# Substitutions in a minibinder against a Streptomyces PLAT domain protein

The target is a PLAT domain-containing protein from Streptomyces.

Target sequence: MTKVKVRFTGAASHNEGITQGASSLETGIEYQVLEIYTQSEGPNFIRIESIPGQLPGLFDSRLFHVTQSEIPINWRTFIGTNGGISIRPALWHAPGFWESLMDGEEWAVGCYHDEKEKIEST

Starting binder sequence: GIVTRTAEGKYKNLNTPEDFRRVARELLKKVKEDFTGIERVSLYYDPKTGIVTLQAEKWEPDEQ

Every structure and binding outcome here is a computed prediction, and none comes from measurement.

## Trial 1: L28Y

The L28Y variant looks, in prediction, like a far worse binder than the template, which for now is the starting design. L28, in the binder's first helix, lies against target E99, M102 and D103. Tyrosine keeps only M102. Along the same helix, R21 loses target V109, A24 loses M102, and R25 trades its main-chain hydrogen bond with M102 for one made by its side chain. The ring is probably too bulky to let the helix settle.

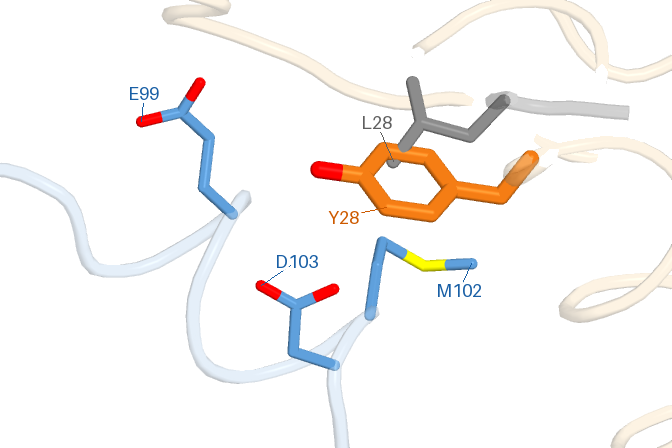
L28Y beside target E99, M102 and D103, with the old side chain gray, the new one orange and target residues blue. Here and below, any dashes link polar atoms that lie close in one sampled model; the text goes by what most predictions agree on, which may be fewer bonds.

## Trial 2: R21K and L43A

The predicted verdict on R21K with L43A is a severely impaired binder. In the binder's helix, position 21 shifts from target V109 to L55. On its second strand, A43 still reaches target L55 and M102 but lacks the backbone hydrogen bond that L43 makes with target P56. The helix also gives up several contacts with target M102 and E99. Alanine may underfill a hydrophobic patch, though the two substitutions cannot be judged separately.

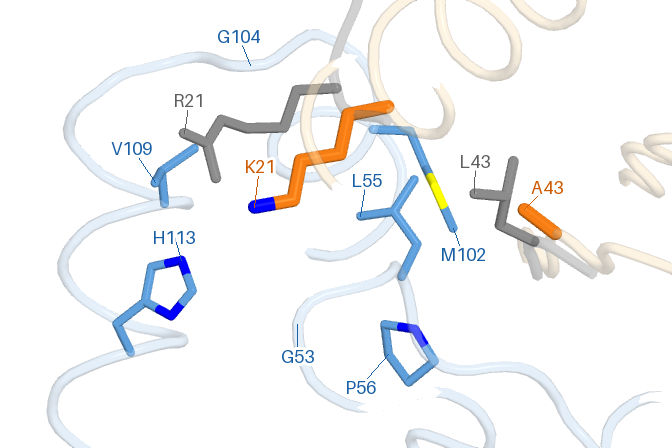
R21K and L43A with target residues including L55, P56, M102 and V109.

## Trial 3: R25G and L54E

Upon R25G and L54E, the complex is predicted to form far less readily, and no reliable binding arrangement emerges. In the template, helix residue R25 rests against target D103 and shares a backbone hydrogen bond with M102, while L54, on the binder's third strand, just grazes M102. Glycine tends to weaken helices, and glutamate puts a charge in a hydrophobic setting. Either could be responsible.

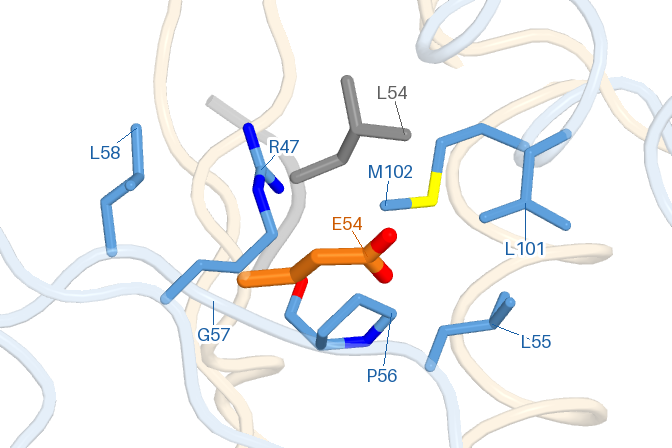
L54E, overlaid on the template's pose, near target L55, P56, L101 and M102.

## Trial 4: Y44R

The Y44R variant is modelled as a worse binder than the template. Y44, on the binder's second strand, covers target G21, G57, L58 and F59 and hydrogen bonds to the L58 backbone. Arginine bonds to the backbones of target Q20 and L58 but loses that broad coverage, and binder L43 loses its backbone bond to target P56. New polar contacts elsewhere, including a salt bridge from binder R40 to target E35, do not compensate. This surface seems to prefer a flat ring.

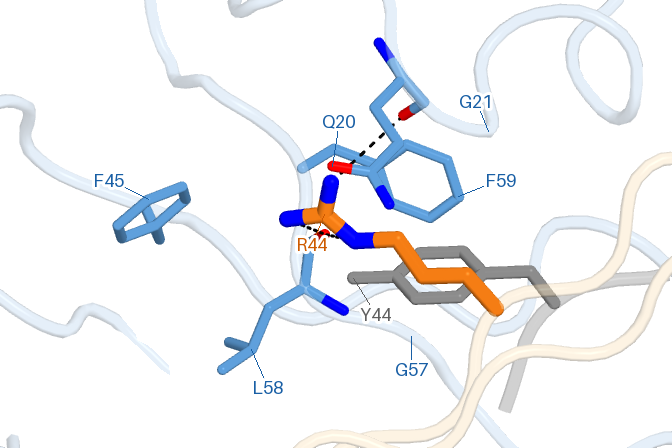
Y44R among target Q20, G21, G57, L58 and F59.

## Trial 5: F20Y and R25E

For F20Y with R25E, the computed verdict is a greatly impaired binder with no dependable placement on the target. Both sites are in the binder's helix, where F20 leans on target Q54 and R25 on D103. Glutamate would bring a negative charge up to that aspartate, so repulsion is plausible, but the hydroxyl added at position 20 may also matter.

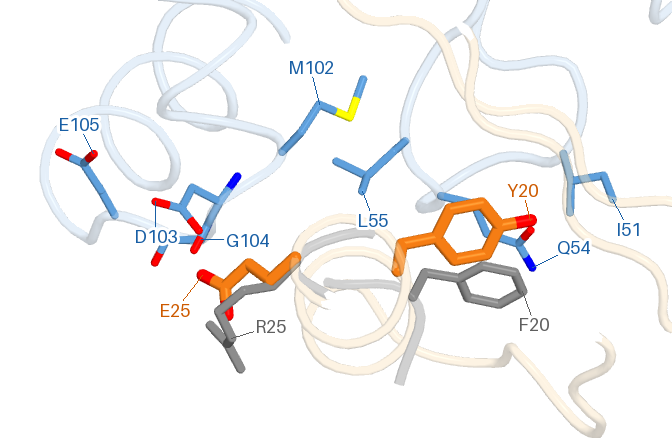
F20Y and R25E, overlaid on the template's pose, near target Q54, M102, D103 and E105.

## Trial 6: P17R and A24R

With P17R and A24R, the complex is expected to form much less readily, and the model cannot settle on a bound position. In the binder's helix, P17 only brushes target G53, whereas A24 sits directly against M102. A long, charged arginine may not fit where a methyl group meets the target, although P17R could share the blame.

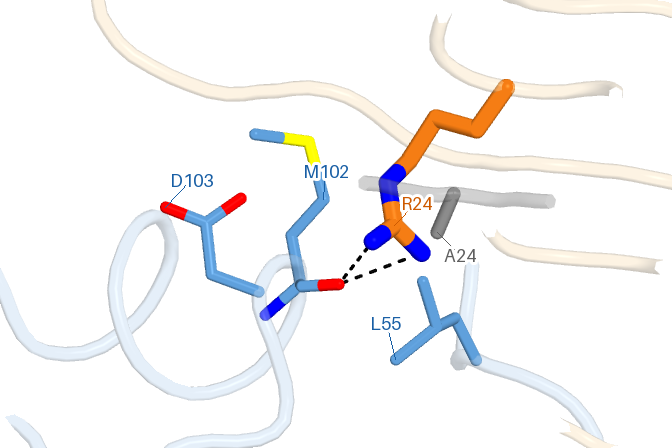
A24R near target L55, M102 and D103.

## Trial 7: R21A

The R21A variant looks like a much worse binder than the template in prediction, with no convincing docked structure. The template's R21 reaches from the helix to target V109. Since this substitution stands alone, the position evidently matters more than that modest contact suggests. It probably needs a side chain long enough to meet the target.

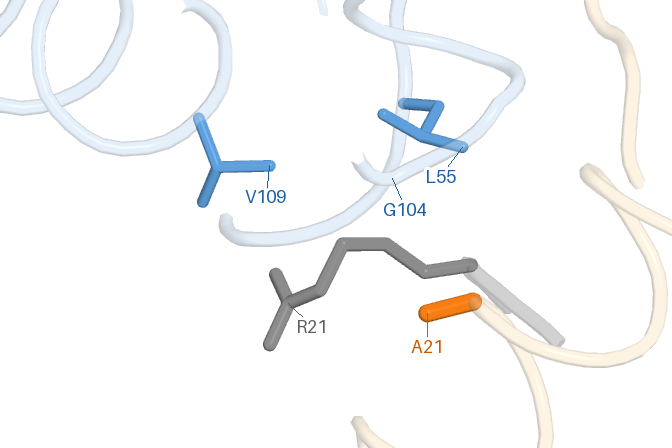
R21A, overlaid on the template's pose, near target L55, G104 and V109.

## Trial 8: K32M and E39K

The predicted verdict on K32M with E39K is a strongly impaired binder whose placement is uncertain. Binder K32, further along the helix, lies against target E99 and forms a salt bridge with it, which neutral methionine cannot do. Binder E39, on the second strand, scarcely meets target W98. The missing charge pair is a natural explanation, but the charge reversal at 39 is not excluded.

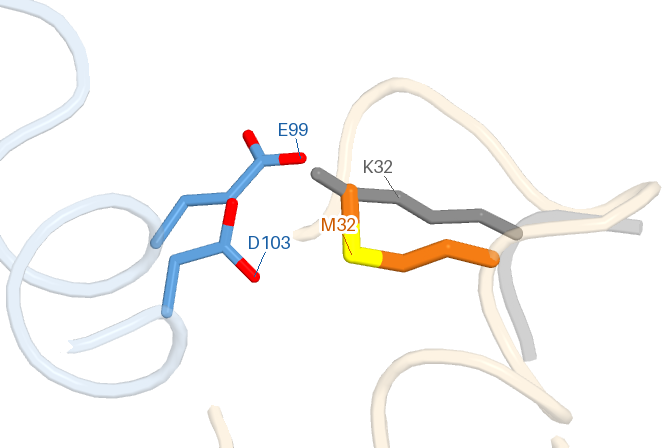
K32M near target E99 and D103.

## Trial 9: Y44P

Upon Y44P, the complex is computed to form far less readily, without a trustworthy binding geometry. Proline removes the ring that covers target G21, G57, L58 and F59. It also lacks a backbone NH and suits strands poorly, so it may distort the binder's second strand as well.

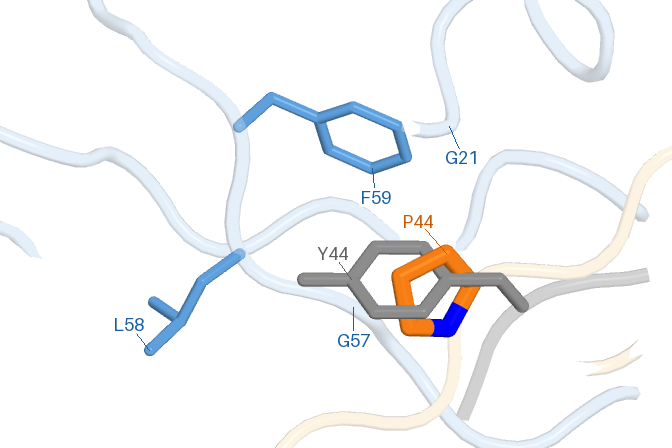
Y44P near target G21, G57, L58 and F59.

## Trial 10: S42G

The S42G variant is predicted to be a far worse binder than the template. S42, in the middle of the binder's second strand, fits against target G57 and hydrogen bonds to the L58 backbone. Glycine loses that bond and only skims target R47, P56, G57 and M102. The hydroxyl appears to be an anchor, and glycine's flexibility may add to the cost.

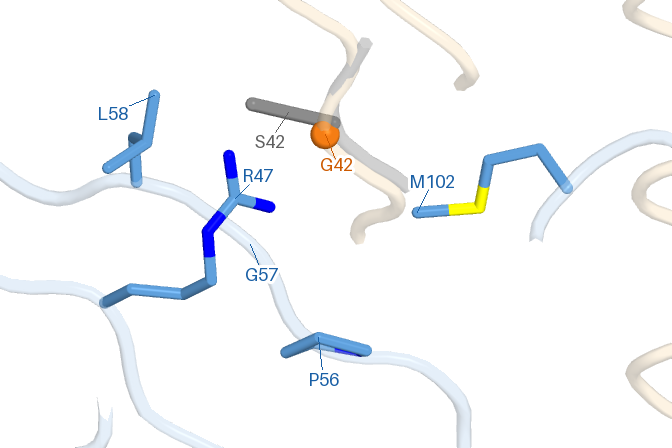
S42G among target R47, P56, G57, L58 and M102.

## Trial 11: S42V

For S42V, the modelled verdict is a severely impaired binder that finds no reliable position on the target. Valine is a good strand former, but it cannot replace serine's hydrogen bond to the target L58 backbone, and its branched side chain may crowd G57. Together with the glycine result, this suggests that the site needs a small polar group.

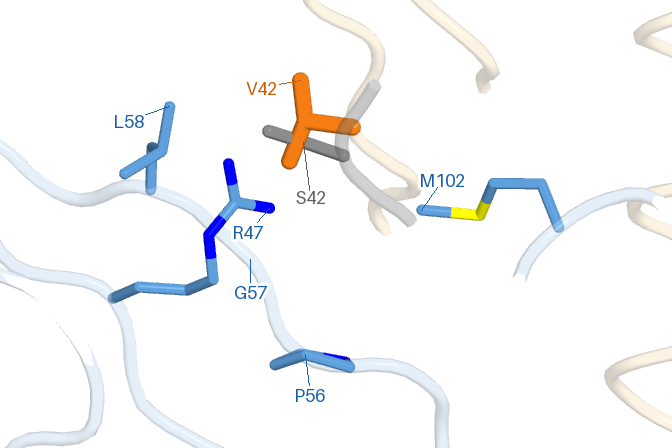
S42V among target R47, P56, G57, L58 and M102.

## Trial 12: K32R and Y44F

With K32R and Y44F, the complex is predicted to form more readily, and this variant becomes the template. Where the binder's lysine pairs with target E99 alone, arginine's broad guanidinium group makes salt bridges with both E99 and D103. F44 gives up the hydrogen bond to the target L58 backbone but still covers G21, G57, L58 and F59, and adds Q20. Binder L54 also closes on target M102. Neither substitution can take sole credit, but the tyrosine hydroxyl seems dispensable in this pairing.

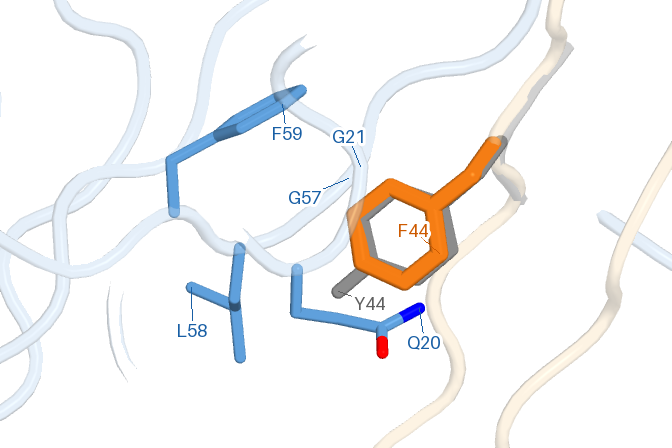
Y44F among target Q20, G21, G57, L58 and F59.

## Trial 13: R21Q

The R21Q variant looks like a better binder than the template in prediction, and it is carried forward. In the outgoing template, R21 lies against target L55 and V109. Glutamine instead hydrogen bonds to the backbones of target L101 and M102 and rests against G104, while binder Q55 regains a bond to target Q20. The amide appears well placed to satisfy backbone groups near the end of the target helix, which alanine could not do. A positive charge is evidently unnecessary here.

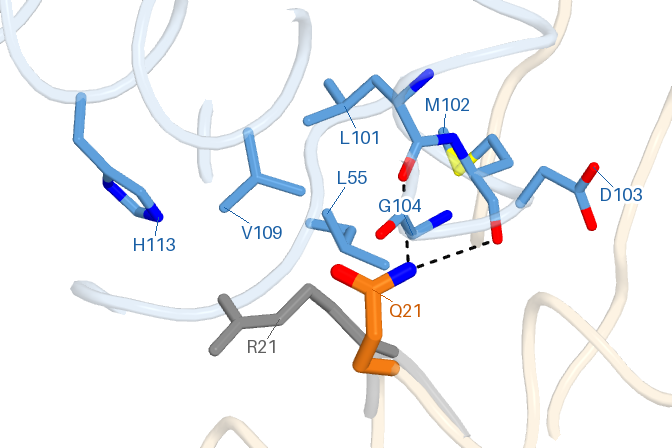
R21Q with target residues including L55, L101, M102, G104 and V109.

## Trial 14: T36S

The computed verdict on T36S is a roughly equivalent binder, so the template stays. Position 36 lies in a binder loop, and neither threonine nor serine keeps a consistent contact with the target. Binder R32 moves into closer contact with target E99, without apparent benefit. Little change is expected from removing a methyl group away from the interface.

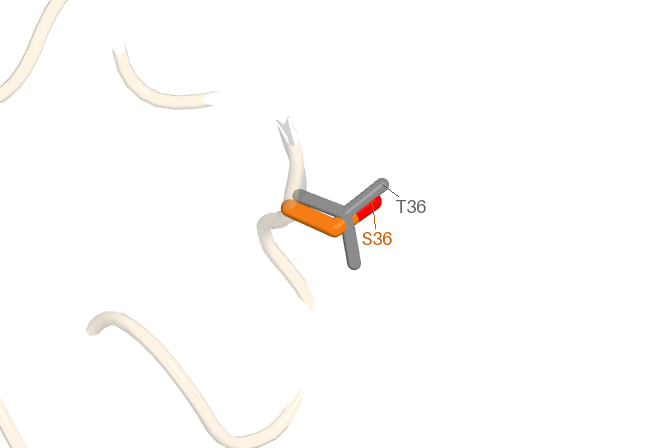
T36S, with no target residue near enough to be drawn.

## Trial 15: F44S and W59Q

Upon F44S and W59Q, the complex is predicted to form much less readily. Binder F44 spans target Q20, G21, G57, L58 and F59, whereas serine only brushes G21. On the third strand, Q59 keeps the tryptophan's contact with target N82 and adds a hydrogen bond to it. Elsewhere, binder S42 loses its bond to the target L58 backbone, and R25 loses its backbone bond with M102 and its salt bridge with D103. Removing the ring at 44 is the likelier cause, given the earlier trials there, though it is not isolated here.

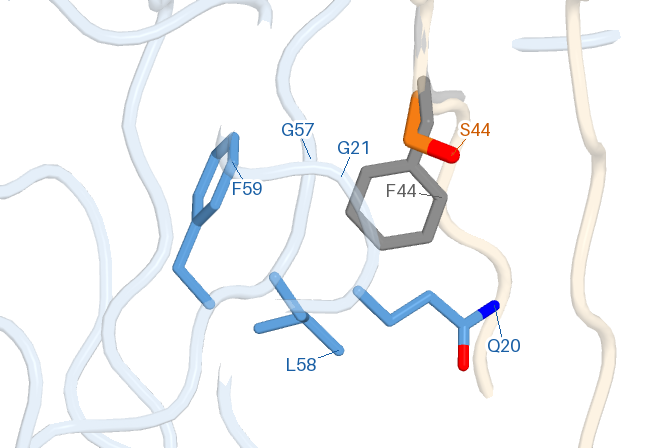
F44S near target Q20, G21, G57, L58 and F59.

## Trial 16: R40Y

The R40Y variant is modelled as a better binder than the template and replaces it. R40, early in the binder's second strand, touches and hydrogen bonds to target Y37. Tyrosine drops the bond but lies against target Y37, L58, S86 and W98. Binder E57 now contacts and bonds to Y37, and R25 exchanges its salt bridge with target D103 for a bond to that residue's backbone. A ring probably suits this largely aromatic and hydrophobic patch better than a charge, especially with target R47 and R88 nearby.

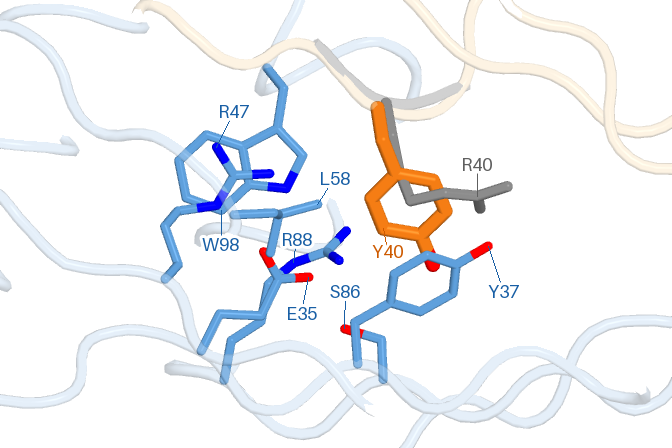
R40Y with target residues including Y37, R47, L58, S86, R88 and W98.

## Trial 17: V41W

For V41W, the predicted verdict is a greatly impaired binder with no credible bound arrangement. V41, on the binder's second strand, nestles against target W98, E99 and M102, and its backbone hydrogen bonds to target R47. Tryptophan is probably too large for this space and may push the strand away from the target.

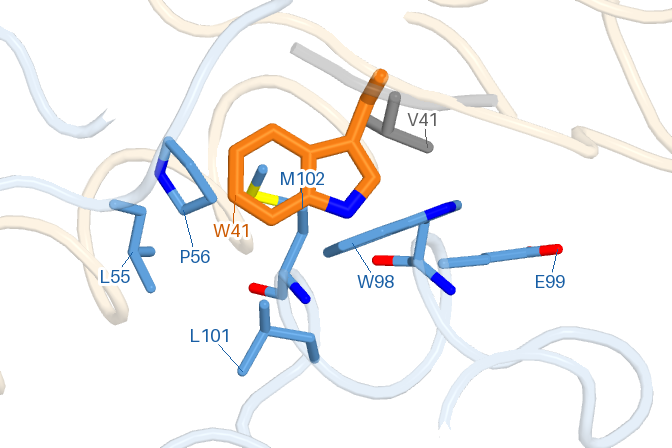
V41W, overlaid on the template's pose, near target W98, E99, L101 and M102.

## The final design

The best design is the variant from trial 16, carrying R21Q, K32R, R40Y and Y44F. It is predicted to bind far better than the starting design, and its interface is modelled with confidence.

Final binder sequence: GIVTRTAEGKYKNLNTPEDFQRVARELLKKVREDFTGIEYVSLFYDPKTGIVTLQAEKWEPDEQ

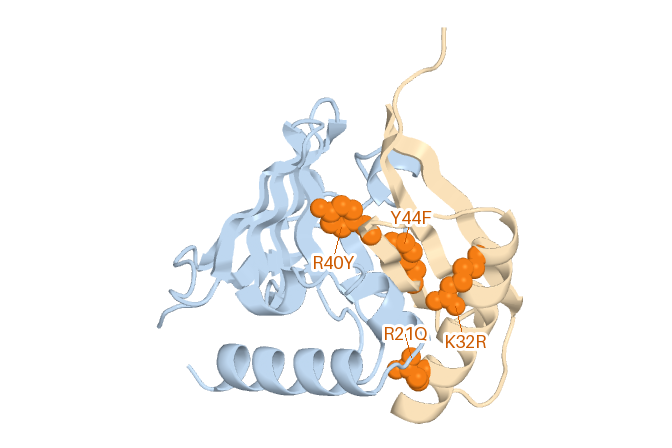
The final complex, with the target pale blue, the binder pale orange and the side chains that differ from the start shown as orange spheres.

## What the predictions favor

The binder's second strand carries much of the interface, running along target residues 55 to 59. Here the predictions favor aromatic rings at binder position 40, against target Y37, L58 and W98, and at 44, over target G21, G57, L58 and F59. Between them, they favor a compact valine at 41 and a serine at 42 that bonds to the target L58 backbone. Leucine at 43 is worth retaining for its contacts with target L55 and M102, though it was changed only in a pair.

The binder's helix carries the other main share, around target E99, M102 and D103. The predictions favor glutamine at 21, for its bonds to the target backbone, and leucine at 28. Paired trials give less certain support to a small residue at 24 and to arginines at 25 and 32, facing the acidic side chains.

The changes to avoid are added bulk at binder positions 28 and 41, alanine at 21, loss of the hydroxyl at 42 and loss of the ring at 44. Extra hydrogen bonds alone are a poor guide, since the predictions favor side chains that match the local shape and leave neighboring contacts with the target backbone intact.